Side-chain swaps in a nanobody against a cyanobacterial DNA polymerase

The target is a DNA polymerase from Cyanobacteriota, or possibly one domain of it: MPNQIIWVHGDCLSPKNPALDEYPNTPAIWVWDDALLAEWQISLKRITFIYECLLELPVVIRRGDVAKEVLSFAKEHNANTVVTADSPSPRFDKICDEIESSKKLEIFEVDPFFEYDGFIDLKRFSRYWKVAQKYVFEQ

The starting nanobody, numbered straight along its chain: QLQLVESGGGLVQAGGSMRLSCAASGSADDLLLGWHRQAPGKQRELVAAIVRGRPNYDDSVKGRFTISRDNTKNTVYLQMNSLKVEDTAVYYCARLVLENGRLVDYWGQGTQVTVSS

The two are predicted to dock like this:
């Protein structure tokens, strides 16, 4: 009986996200935080990568503060546990602290050898995901 | 259904200026408003966008292109100055919105911009 949700963040926007891979039927959320995106001066190429990934991933998208929206999503699903992939970002640690004030947090290690020699080339990833999704979910 | 109508394209000499407009029908909670372009034989690329009111530009157009929005007319503009031959492309207006917790993109039909030397 899984009382959990998955939090997907920008440092692991991938069909290979270990939380998504481990729990394929668990509700997942990605939070569009405009202030965070603007503050980090994310390039248009990075923004394009994010939005193209979000068009294909099986996630519910909310707009707002990350921790607040993740906790709200957990409450809506009667979840006591939030599952996510690790991130080297200092802001990830702060968001995790906020979530842990109310819910259990399970953090999956991300295999740096296999997926993260930097970020995946945006065009190559998008093509691969569309092909893979066709074979799994097609029509 | 949200519809986007572009206008303002055409032929211009290098060094010239041109303004593109994109009017939208319907209401949407925009995550991103942007202009993409596709030159012959090249992949489509996002060149300018407003992400929740903040303009962002690709390095290839920074300082030359200005994106702006008139909320009273539900219209986004792309002012293109100091145009170069390599800016020749079909320009597409796009809006990225949330609908029922899902991301949906809407595209215009495109408008040709041709920069002659």
């Amino acid at each position: 009986m899984p009382n959990q949700i998955i939090w997907v963040h920008g440092d692991c926007l991938s069909p290979k996200n270990p939380a998504l891979d481990e729990y394929p039927n668990t509700p997942a959320i990605w939070v569009w935080d405009d202030a965070l995106l603007a503050e980090w001066q994310i390039s248009l190429k990075r923004i394009t990568f994010i939005y193209e990934c979000l068009l294909e991933l099986p996630v519910v998208i909310r707009r707002g503060d990350v921790a607040k929206e993740v906790l709200s999503f957990a409450k809506e699903h009667n979840a006591n546990t939030v599952v996510t992939a690790d991130s080297p970002s200092p802001r990830f640690d702060k968001i995790c602290d906020e979530i842990e004030s109310s819910k259990k947090l399970e953090i999956f290690e991300v295999d740096p050898f296999f997926e993260y020699d930097g970020f995946i080339d945006l065009k190559r990833f998008s093509r691969y995901w569309k092909v893979a999704q066709k074979y799994v979910f097609e029509q | 259904q949200l519809q986007l109508v572009e206008s303002g394209g055409g032929l211009v000499q290098a060094g010239g200026s041109m303004r593109l407009s994109c009017a939208a029908s319907g209401s949407a909670d925009d995550l991103l408003l942007g202009w993409h372009r596709q030159a012959p034989g090249k992949q489509r690329e996002l060149v300018a966008a407003i992400v929740r009111g903040r303009p962002n530009y690709d390095d290839s157009v920074k300082g030359r292109f200005t994106i702006s929005r008139d909320n009273t007319k539900n219209t986004v503009y792309l002012q293109m100055n100091s145009l170069k031959v390599e800016d020749t492309a079909v320009y597409y207006c796009a809006r990225l919105v949330l609908e029922n917790g899902r991301l949906v993109d809407y595209w215009g039909q495109g408008t040709q911009v041709t920069v002659s030397s």

All the structures and binding effects here are computed predictions, and none has been measured.

Round 1 tries D58L, which is predicted to hinder binding severely for this binder. In the nanobody's CDR2, D58 only grazes the target's L44 and K45, and with leucine there, no reliable bound structure emerges. The negative charge may matter near K45, but such light contact hardly explains so large a drop. The starting design remains the running best.

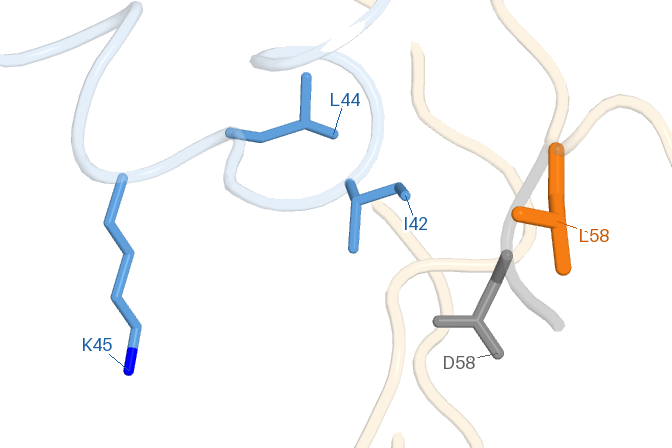
D58L near the target's I42, L44 and K45, with the old side chain gray, the new one orange and target residues blue. The close-ups each come from a single predicted structure, whose polar contacts are dashed; some don't hold up in repeat predictions, and the text doesn't count them.

In round 2, the predicted verdict on L32I is improved binding. The CDR1 leucine only brushes the target's I47, whereas isoleucine rests against the target's W32. The binder's L96 leaves that tryptophan, and its H36 gains a hydrogen bond to the target's Y51. Isoleucine is the same size as leucine but branches closer to the backbone, so the gain probably comes from shape. L32I is carried forward.

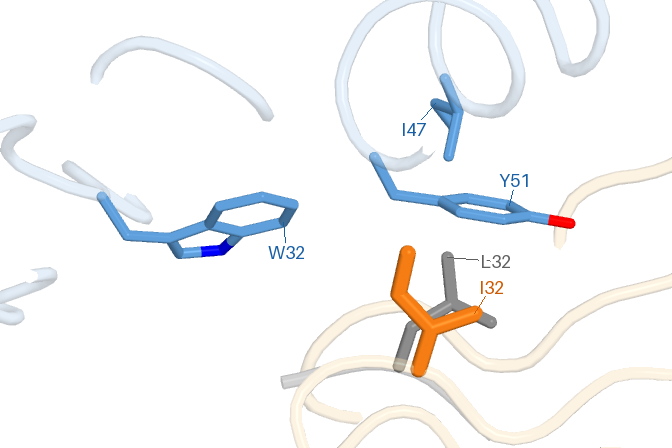
L32I with the target's W32, I47 and Y51.

If L98N is made, as in round 3, predicted binding is far poorer. L98 in CDR3 lies against the target's I61 and R63. Asparagine keeps I61 and even hydrogen-bonds to its backbone, but loses R63, while the binder's N56 loses a hydrogen bond to the backbone of the target's I42. The new bond apparently cannot make up for leucine's nonpolar surface, and L98 stays.

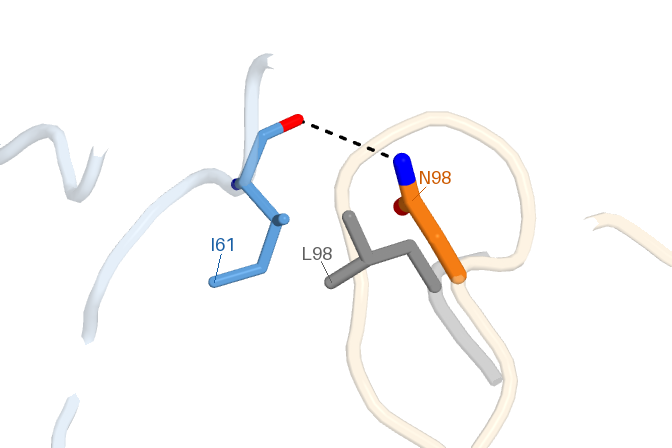
L98N beside the target's I61, with the old binder laid onto the new pose.

Round 4's variant, V104R, is expected to bind about as tightly as the running best. Valine skims the target's L55, and arginine finds no lasting partner, which suggests this position contributes little. The binder's R52 picks up contact with the target's W32, to no net benefit. Valine is retained.

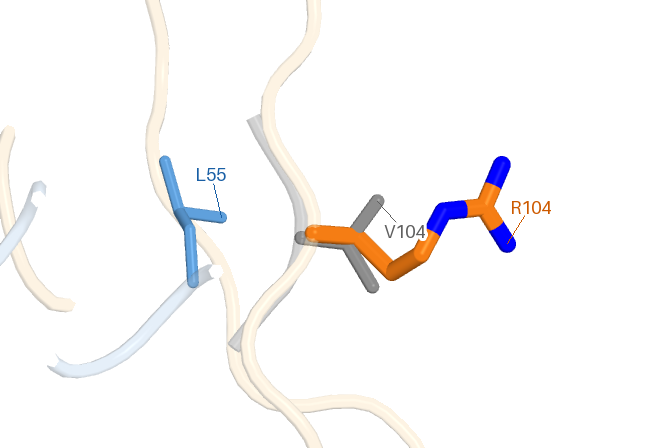
V104R near the target's L55.

For this binder, G101L in round 5 is predicted to hinder binding badly. G101 in CDR3 makes a backbone-to-backbone hydrogen bond with the target's I61. The leucine variant cannot be placed on the target with any certainty, so there are no new contacts to explain the loss. The swap is dropped.

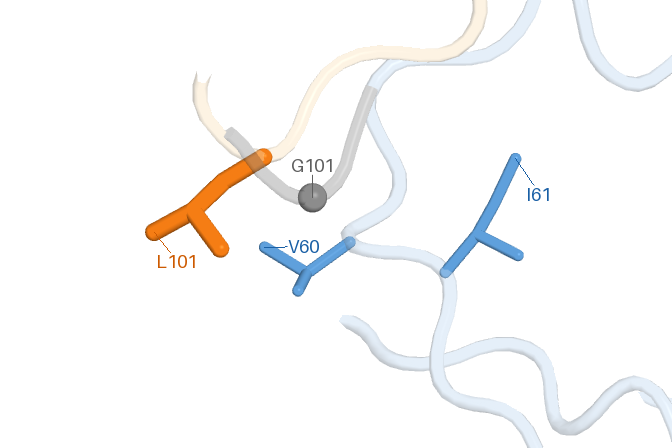
G101L laid onto the earlier design's pose, beside the target's V60 and I61.

The computed verdict on R52S in round 6 is improved binding. Arginine in CDR2 forms a salt bridge with the target's D34, but also brings its positive charge close to the target's R63. Serine touches and hydrogen-bonds to D34 without that repulsion. The binder's D30 gains a backbone hydrogen bond to R63 and its I32 reaches the target's I47, though H36 loses its bond from round 2. Shedding both charge and bulk plausibly helps. R52S joins L32I in the running best.

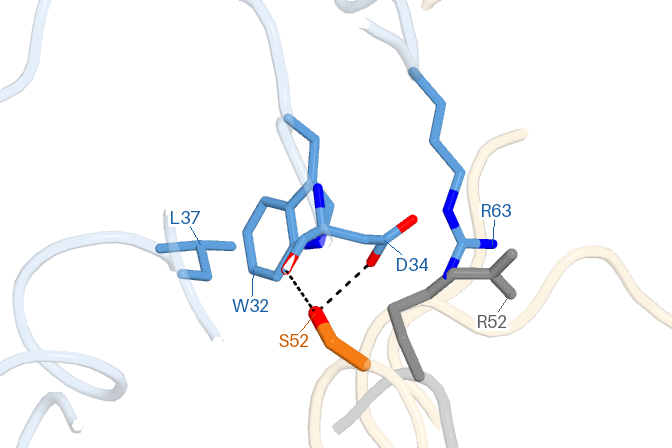
R52S among the target's W32, D34, L37 and R63.

If G101W is made, in round 7, binding is likely to be comparable. Tryptophan preserves the backbone bond to the target's I61 and adds contact with neighboring V60 and R62, while the binder's I32 slips off the target's I47. Bulk alone therefore seems not to explain the leucine result. Glycine stays.

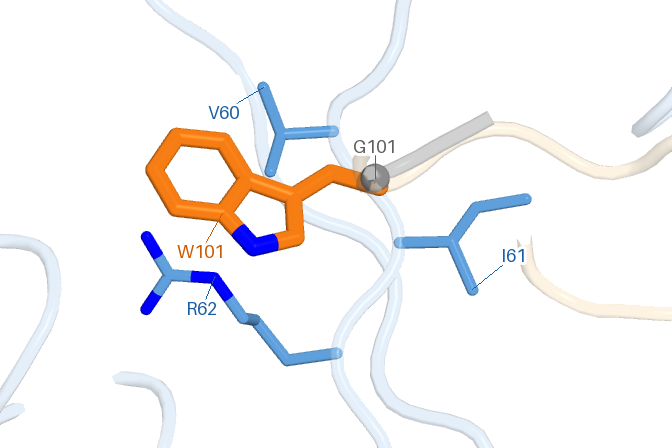
G101W with the target's V60, I61 and R62.

In round 8, the N56M variant is modelled as binding about as tightly as the running best. Asparagine touches the target's L44 and bonds to its I42 backbone, and methionine trades that bond for wider contact across S43, L44 and I47. The binder's L103 also shifts from the target's Y51 and L55 to I61. These changes may cancel, and N56 is kept.

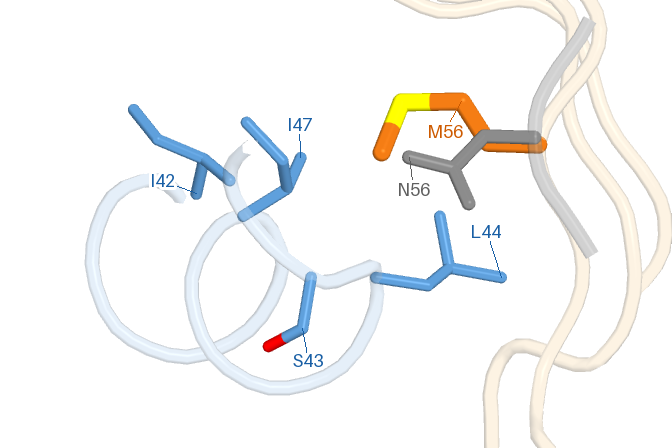
N56M with the target's I42, S43, L44 and I47.

Round 9's Y57M is predicted to be binding-neutral. Either side chain only grazes the target's L44, suggesting a peripheral position. Contacts shift elsewhere, including a new hydrogen bond from the binder's S52 to the target's W32, but the running best stands.

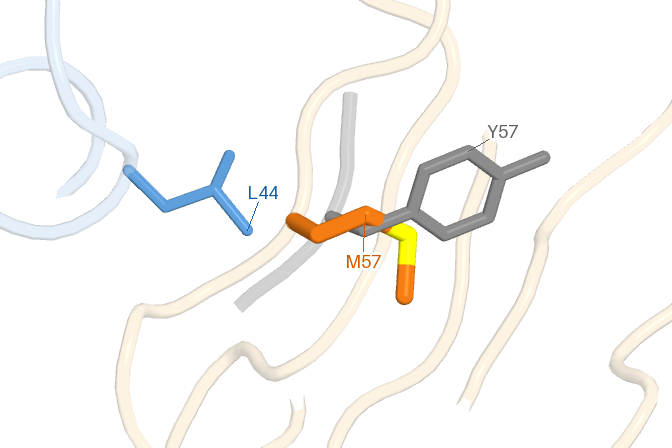
Y57M near the target's L44.

The predicted verdict on S52K in round 10 is reduced binding. Lysine lies along the target's D34 and L37, but loses serine's hydrogen bond and forms no salt bridge in return. The binder's R54 also leaves the target's A38, and its N56 loses the bond to I42. A long side chain seems to unsettle CDR2, even with an opposite charge nearby. Serine stays.

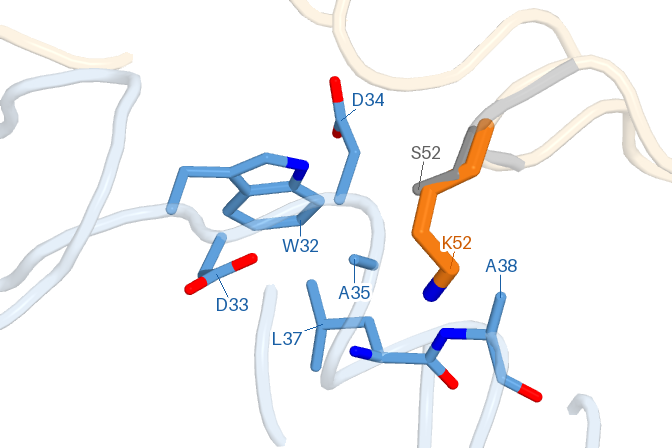
S52K among the target's W32, D34, L37 and A38.

With G101Y in round 11, binding is expected to be comparable. Like tryptophan, tyrosine keeps the backbone bond to the target's I61 and leans on V60 and R62, while the binder's I32 loses the target's I47. Both rings appear tolerated without adding anything overall, so G101 remains.

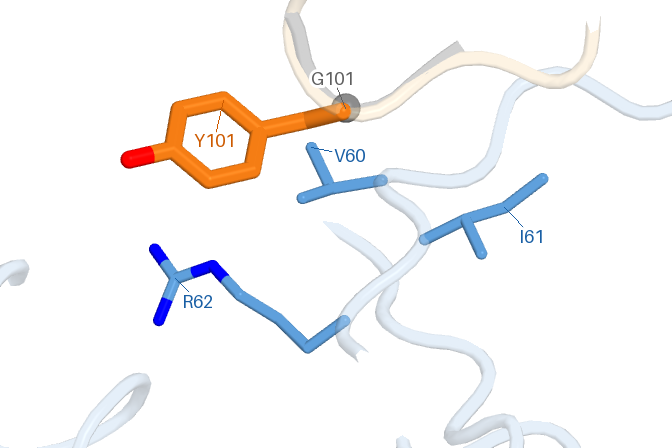
G101Y with the target's V60, I61 and R62.

Round 12's variant, D105S, is computed to bind about as well as the running best. Aspartate makes only glancing contact with the target's L55 here, and serine has no stable contact, so there is probably little to lose. The binder's N56 replaces its I32 against the target's I47 and gives up the bond to I42. D105 is kept.

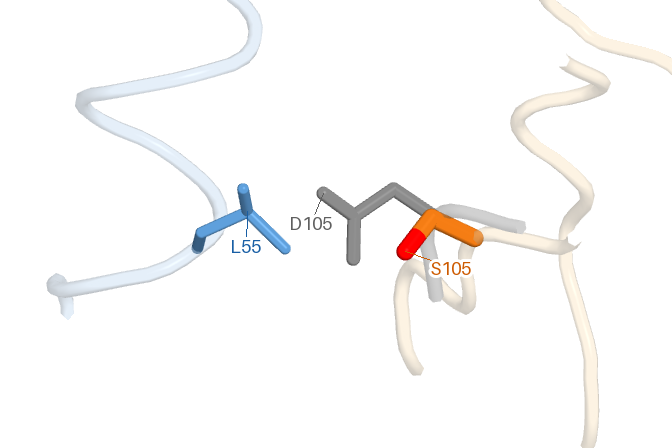
D105S near the target's L55.

For this binder, L103V in round 13 is predicted to be neutral. Leucine in CDR3 sits against Y51 and L55 on a target helix, while the shorter valine meets the target's L54, L55 and I61. This looks like an even exchange of hydrophobic contacts, and the swap is not adopted.

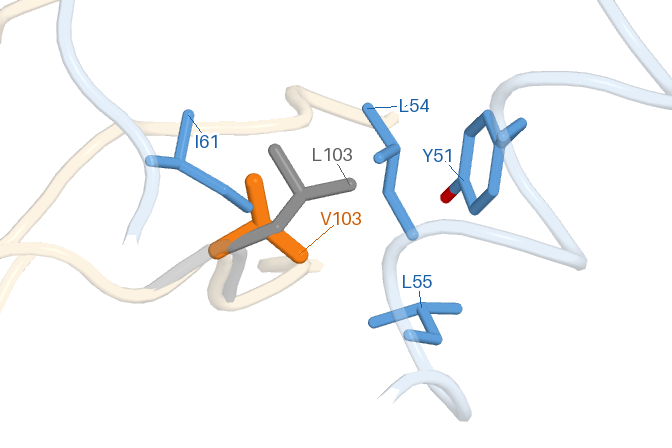
L103V with the target's Y51, L54, L55 and I61.

In round 14, the modelled verdict on S52Y is reduced binding. Tyrosine gives up the target's D34, hydrogen-bonds to W32 and presses against W32, L37 and R63. Meanwhile the binder's D29 and D30 lose their salt bridge and backbone bond to R63, and its L31 loses W32. The ring seems to win its contacts by displacing CDR1, and serine stays.

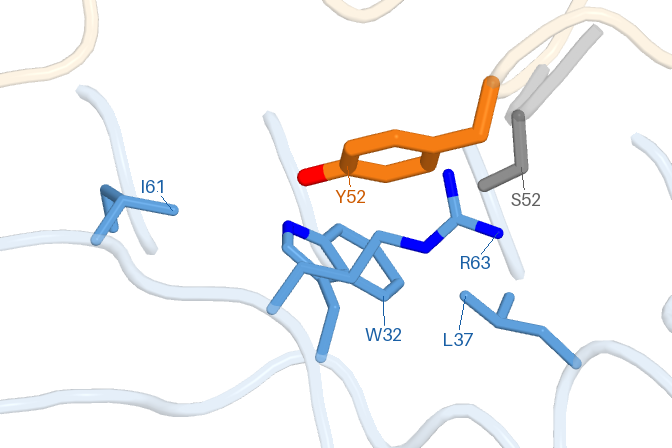
S52Y with the target's W32, L37, I61 and R63, the old binder laid onto the new pose.

If L103A is made, in round 15, predicted binding is better. Alanine touches the target's L54 in place of leucine's Y51 and L55. The binder's L96 takes over L55, and its N56 gains contact with the target's I47. The small methyl group may let the surrounding interface settle in a way that leucine and valine do not. L103A enters the running best.

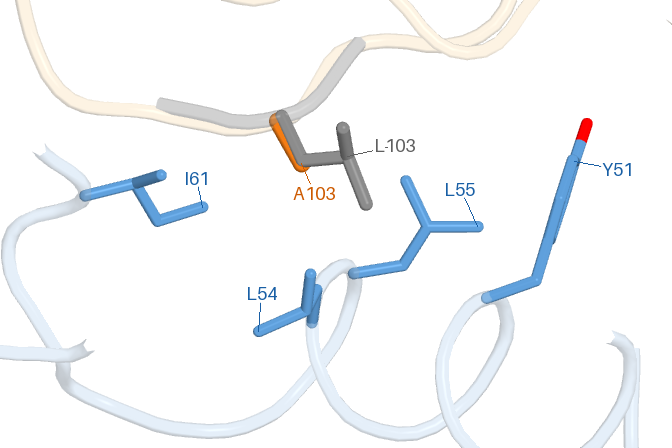
L103A with the target's Y51, L54, L55 and I61.

In round 16, the D29E variant is expected to bind about as tightly as the running best. Both acids form a salt bridge with the target's R63. The longer glutamate also lies against that arginine, while the binder's L31 loses contact with it. The extra length apparently brings no net gain, so D29 stays.

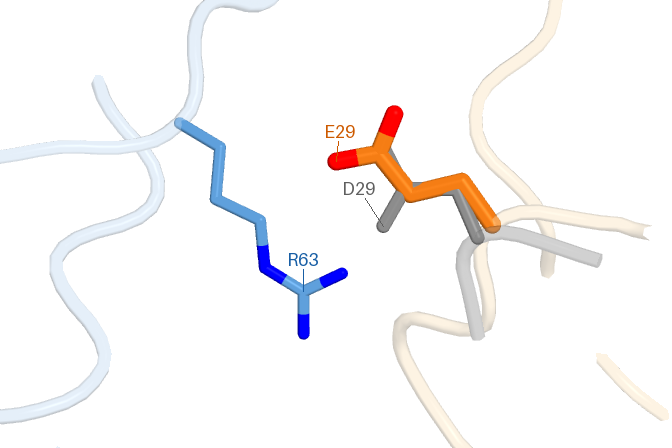
D29E beside the target's R63.

The best design overall is L32I+R52S+L103A, predicted to bind far better than the start, with a confidently modelled interface: QLQLVESGGGLVQAGGSMRLSCAASGSADDLILGWHRQAPGKQRELVAAIVSGRPNYDDSVKGRFTISRDNTKNTVYLQMNSLKVEDTAVYYCARLVLENGRAVDYWGQGTQVTVSS

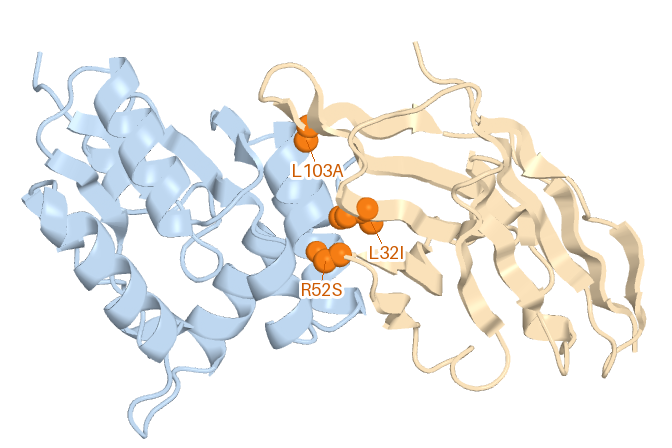
The whole final complex, with the target pale blue, the binder pale orange and the side chains that differ from the start as orange spheres.

The predictions favor a binder that covers this target's hydrophobic surface with well-fitted nonpolar side chains. The binder's L31, I32 and V51 gather around the target's W32, with isoleucine preferred to leucine at position 32. In CDR3, L96 covers the target's Y51 and L55, L98 covers I61, and a small alanine at 103 meets L54.

Around that core, the favored design has an acid at binder position 29 facing the target's R63, a small hydrogen-bonding serine at 52 facing D34, and backbone bonds from positions 30 and 101 to the target's R63 and I61. Glycine, tryptophan and tyrosine all serve at 101, and the swaps tried at binder positions 56, 57, 104 and 105 make little difference. The predictions argue against long or bulky side chains at 52, polar asparagine at 98, and leucine at either 58 or 101.